# Editing a minibinder against a 4Fe-4S ferredoxin-type domain-containing protein

Target sequence: MAQMGIYFDQTRCTGCFTCVVACKDWYDLDAGPVNFMRVRSIERGTFPDLFAAYLASPCYHCLQPPCIQVCPGQAITKRAIDGLVVVDADRCLGKDECPQKCLKACPWKAPQFDPSPDAKMQKCQLCLERLEEGKQPICVEACPMFALDVGPIDELQKKYGEASEAEGFRTFKQFKPAVIFKPKRFSAL

Starting binder: RKASPRRRLSPRDIARAFELSRRLFGYAMRRRGRPPSPEEIAEFRQLMQRFGLDPEEIDRLLERLQ

All structures and binding effects described here are computed, and none has been measured.

## Helices 1 and 3

The first variant carries I14N, which is predicted to lower binding. In helix 1 of the starting binder, Ile14 rests against the target's Val21 and Asp25. Asparagine is polar and probably covers the valine poorly, although the variant yields no reliable structure to confirm this. The starting design remains the parent, the best design so far and the base for the next edit.

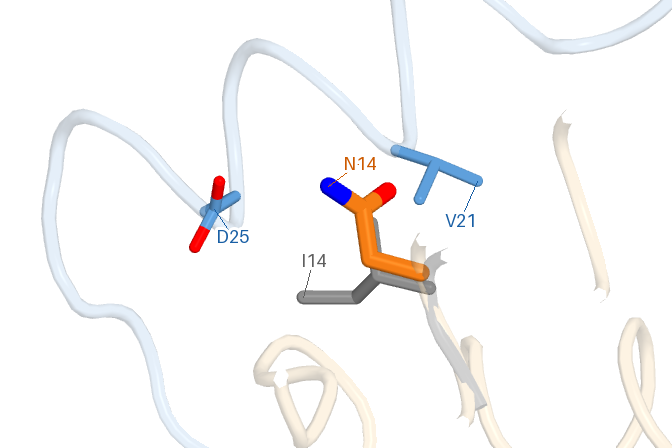
I14N laid onto the parent's pose, with the old side chain gray, the new one orange, and target Val21 and Asp25 blue. Only one of the repeated predictions is pictured each time, with dashes for its possible hydrogen bonds; only those that persist from model to model count as bonds in the text.

The R64L variant's predicted affinity decreases, so the edit is dropped. Arg64, in binder helix 3, touches the target's Ala52, forms a salt bridge with its Glu43 and hydrogen-bonds to its Tyr54. Leucine can make neither polar interaction, which may explain why no convincing complex emerges.

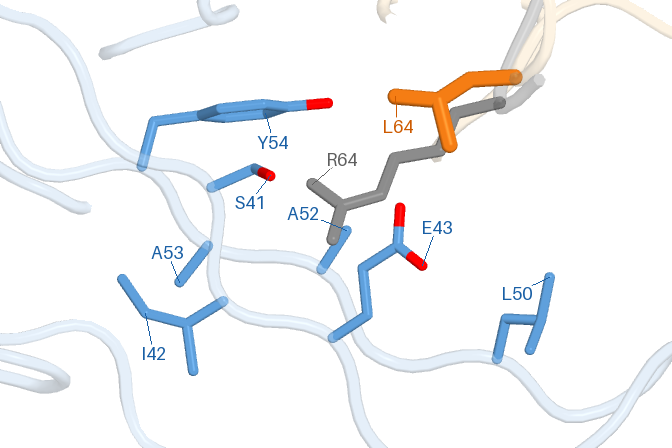
R64L beside target Ser41, Glu43, Ala52 and Tyr54.

Once R30Y is introduced, the design is predicted to bind more tightly and becomes the parent. Arg30, in binder helix 1, has no consistent partner, whereas Tyr30 lies against the target's Met145. Aromatic rings pair well with methionine, so the gain plausibly comes from this added contact.

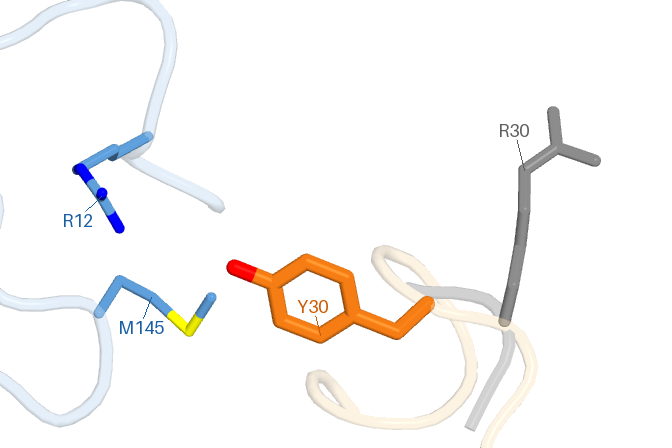
R30Y near target Arg12 and Met145.

One position earlier, M29I sharply lowers predicted binding and is discarded. The binder's Met29 reaches the target's Thr14 and Met145, but the variant cannot be placed with confidence. Isoleucine is shorter and branches next to the backbone, so it may lack the reach and flexibility needed here.

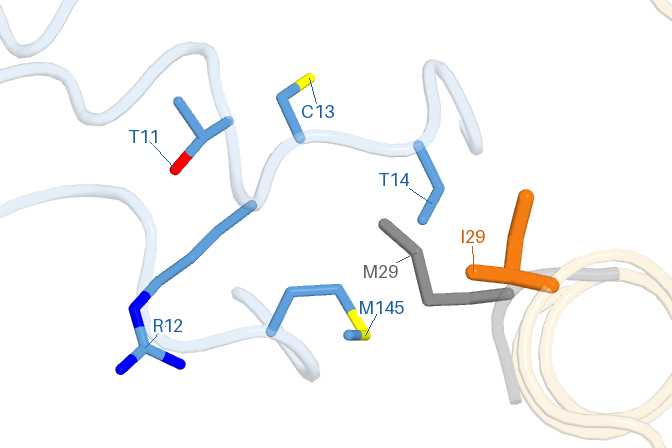
M29I with target Thr11, Thr14 and Met145.

The F25Y variant's computed affinity falls, and the parent keeps Phe25. Either ring extends from helix 1 onto the target's Thr14 and Cys16. Elsewhere, among other shifts, binder Ile14 leaves target Val21 and binder Met48 leaves target Phe17. Accommodating the extra hydroxyl may disturb packing farther along the interface.

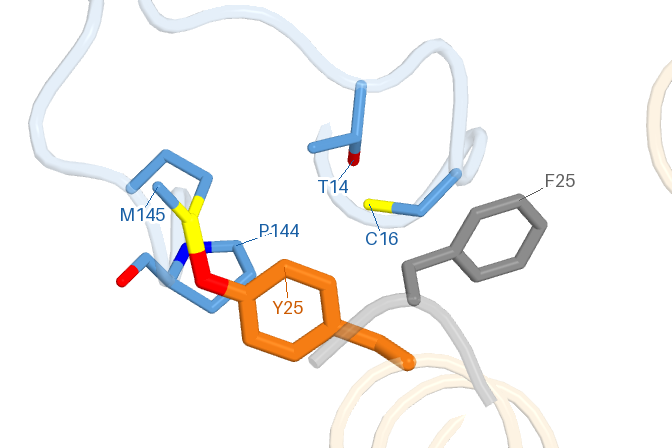
F25Y among target Thr14, Cys16, Pro144 and Met145.

With I58V in place, modelled binding is neither tighter nor weaker, and the parent stands. Ile58, in binder helix 3, only grazes the target's Phe17. Valine makes fuller contact, but binder Tyr30 loses target Met145, and the two changes may cancel.

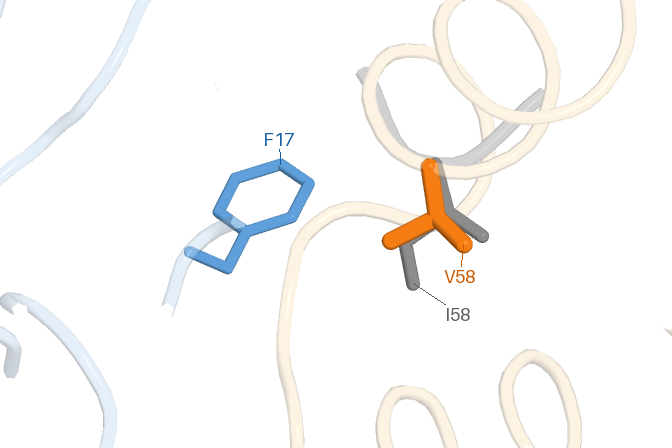
I58V next to target Phe17.

Together, F18L/E57R greatly lower predicted binding, and neither is kept. The binder's Phe18 covers the target's Thr18, Val21 and Ala22, while binder Glu57 lies against target Arg40 and hydrogen-bonds to target Ser41. Leucine offers less surface, and arginine would bring a like charge close to Arg40. Either could hurt, but the edits are not tested apart and there is no dependable structure of the variant.

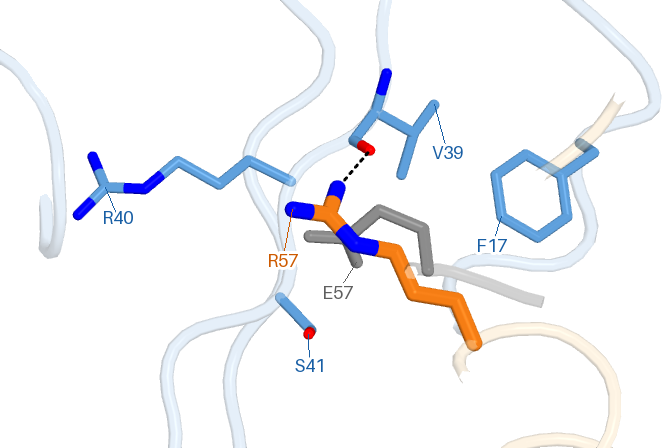
E57R facing target Phe17, Arg40 and Ser41.

## The binder's loops

The L53I variant's predicted affinity increases greatly, making it the parent. In the loop between helices 2 and 3, both side chains touch the target's Phe17 and Val20. The differences lie nearby: the backbone of binder Phe51 switches its hydrogen bond from target Gly32 to Lys24, that of binder Gly52 bonds to target Asn35, and binder Arg60 meets target Ser41. Isoleucine's branching may settle the loop into a better-fitting shape.

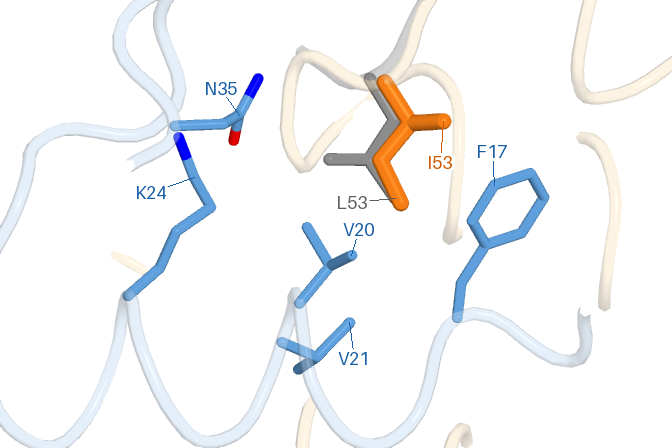
L53I with target Phe17, Val20, Lys24 and Asn35.

Once L9I is introduced, the design is expected to be a much weaker binder, so Leu9 stays. This residue of the binder's N-terminal loop sits against the target's Lys24 and Ala31, and isoleucine even adds target Asp30. However, the recently gained contacts with target Asn35 and Ser41, made by binder Gly52 and Arg60, disappear, and binder Met29 leaves target Met145. The swap that suits one loop seems to shift this one unfavorably.

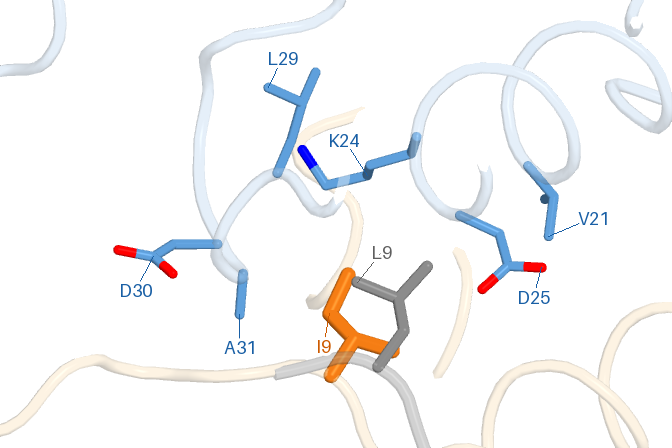
L9I beside target Lys24, Asp30 and Ala31.

## Around the target's Thr11 to Phe17 loop

Here L61S raises predicted binding and is carried forward. Leu61, in binder helix 3, contacts the target's Gly15, Cys16, Phe17 and Tyr54. Serine packs only against Phe17 but hydrogen-bonds to the backbone of Gly15, which binder Phe25 now also touches. Satisfying an exposed backbone group appears to be worth more than the lost hydrophobic bulk.

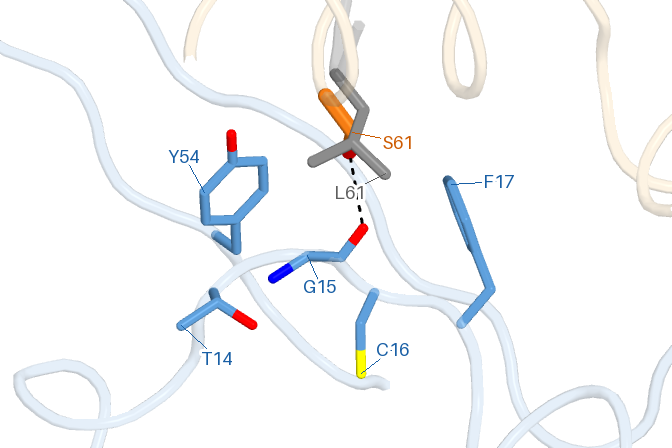
L61S among target Gly15, Cys16, Phe17 and Tyr54.

The S21A/M29R variant's computed affinity increases, and both edits enter the parent. Binder position 21 trades a hydrogen bond with target Thr18 for packing against target Cys16. Binder Arg29 keeps the contact with target Met145, adds target Thr14 and hydrogen-bonds to the backbone of target Thr11, while binder Tyr30 regains Met145. Arginine's long, polar-tipped chain looks well suited, but neither edit can be credited alone.

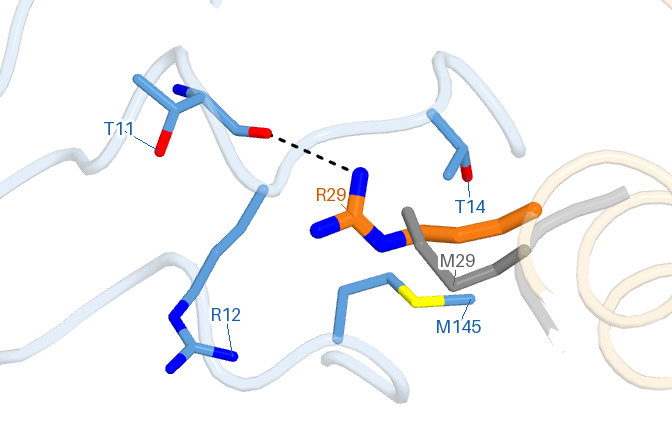
M29R with target Thr11, Thr14 and Met145.

Once A21L is introduced, modelled binding weakens, and the parent retains Ala21. Leucine contacts the target's Thr18 and Val21 instead of its Cys16, and the binder's Phe25 and Arg29 both lose target Thr14. The larger side chain probably nudges helix 1 away from this target loop.

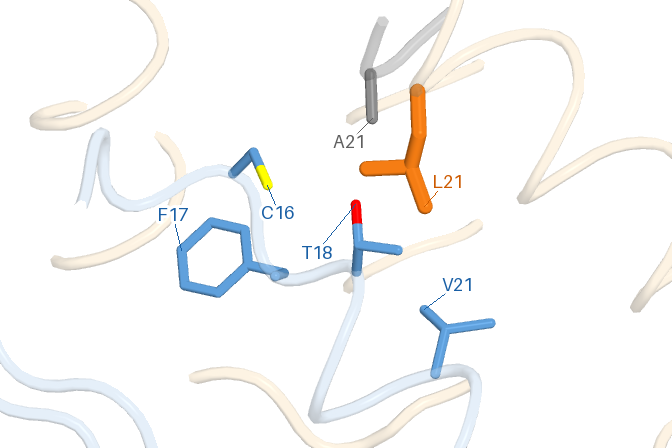
A21L near target Cys16, Thr18 and Val21.

## Backbone contacts near the target's Lys24 and Ala31

Here R7K keeps predicted binding about steady and is not adopted. In the binder's N-terminal loop, lysine gives up arginine's packing against the target's Ala31 but preserves the hydrogen bond between the two backbones. That bond needs no particular side chain, which may explain the tolerance.

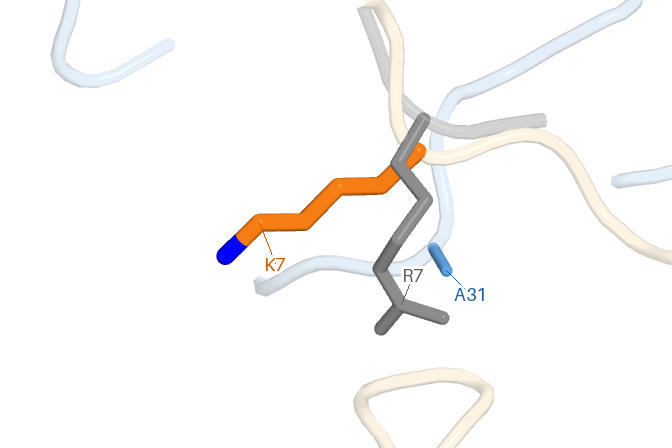
R7K next to target Ala31.

The F51P variant's predicted affinity drops steeply, and the edit is rejected. At the end of binder helix 2, proline still touches the target's Val21 but loses the backbone hydrogen bond to its Lys24. The binder's Arg7 also loses its bond to target Ala31, and its Leu9 leaves both Lys24 and Ala31. Proline's rigid ring and missing amide hydrogen likely distort the helix end, unsettling the N-terminal loop too.

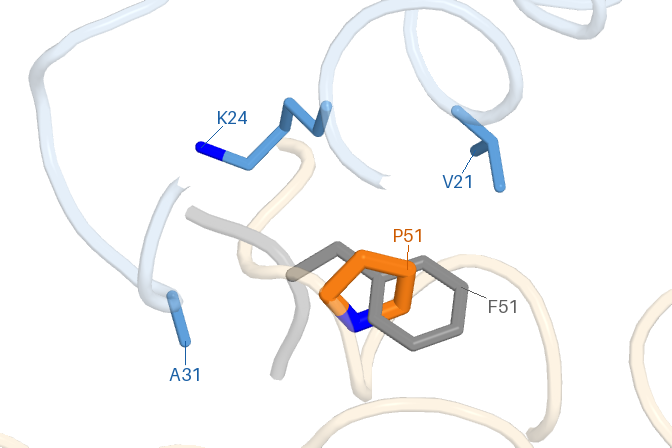
F51P with target Val21, Lys24 and Ala31.

## The faces of helices 1 and 2

With F25D introduced, the design is predicted to bind about as tightly as the parent, which is retained. The binder's Phe25 spans the target's Thr14, Gly15 and Cys16, whereas aspartate touches Cys16 and hydrogen-bonds to Thr14. That bond may offset the lost packing. Since tyrosine fares worse, the position may tolerate polarity better than extra length.

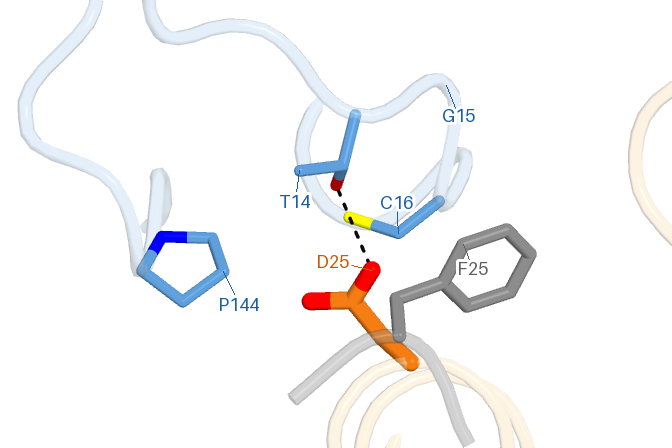
F25D beside target Thr14, Gly15 and Cys16.

Here F18K/R29N lowers expected binding and is set aside. Binder Lys18 still touches the target's Val21 and Ala22 and gains a salt bridge with its Asp25, but loses its Thr18. Binder Asn29 hardly reaches target Thr14 and Met145 and makes no bond to target Thr11. The salt bridge apparently cannot repay these losses, though each edit's share is unknown.

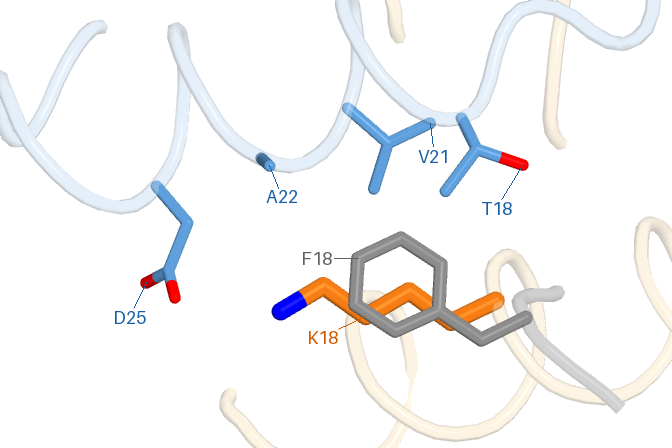
F18K facing target Thr18, Val21, Ala22 and Asp25.

The F51I variant's predicted affinity is maintained, and the parent keeps Phe51. Isoleucine preserves the contact with the target's Val21 and the backbone bond to its Lys24, adding packing on Lys24 and a backbone bond to target Gly32. Meanwhile, binder Gly52 loses its bond to target Ala31. Set beside proline, this suggests that backbone geometry matters more here than an aromatic ring.

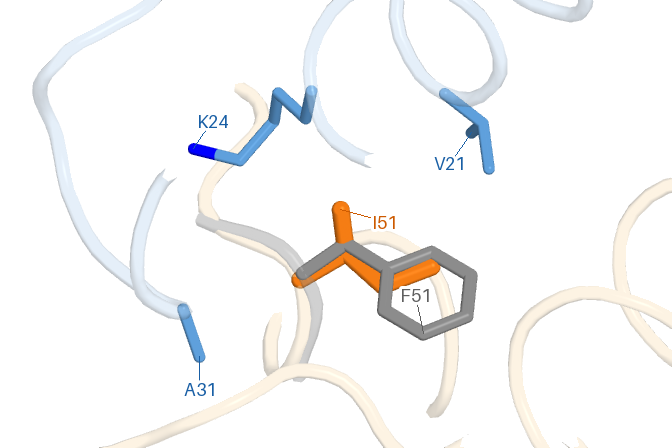
F51I near target Val21, Lys24 and Ala31.

## The whole interface

The best design carries S21A/M29R/R30Y/L53I/L61S and is predicted to bind far better than the start.

Final binder: RKASPRRRLSPRDIARAFELARRLFGYARYRRGRPPSPEEIAEFRQLMQRFGIDPEEIDRSLERLQ

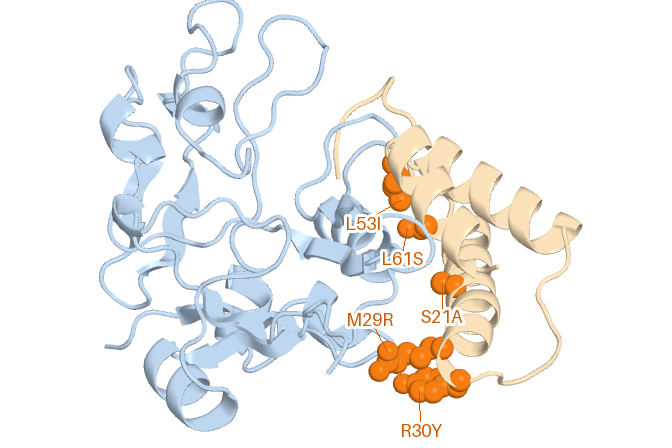
The final complex, with the target pale blue, the binder pale orange and side chains that differ from the start as orange spheres.

The predictions favor hydrophobic cover over the target's Phe17, Val20 and Val21, supplied by the binder's Ile14, Phe18, Phe44, Met48, Phe51 and Ile53. Shape matters in the binder's loops, with leucine preferred at 9 and isoleucine at 53, while position 51 accepts phenylalanine or isoleucine.

Near the target's Gly15 and Cys16, they favor small binder residues, alanine at 21 and a hydrogen-bonding serine at 61, with phenylalanine or aspartate at 25. Toward the target's Met145, they favor a long, flexible side chain at 29 and tyrosine at 30. The binder's Glu57 and Arg64 provide polar partners for the target strand bearing Arg40, Ser41 and Glu43.

The predictions argue against giving the binder asparagine at 14, leucine at 21 or 64, tyrosine at 25, isoleucine at 9 or 29, or proline at 51. They also disfavor both paired edits that remove Phe18, although its own contribution remains unresolved.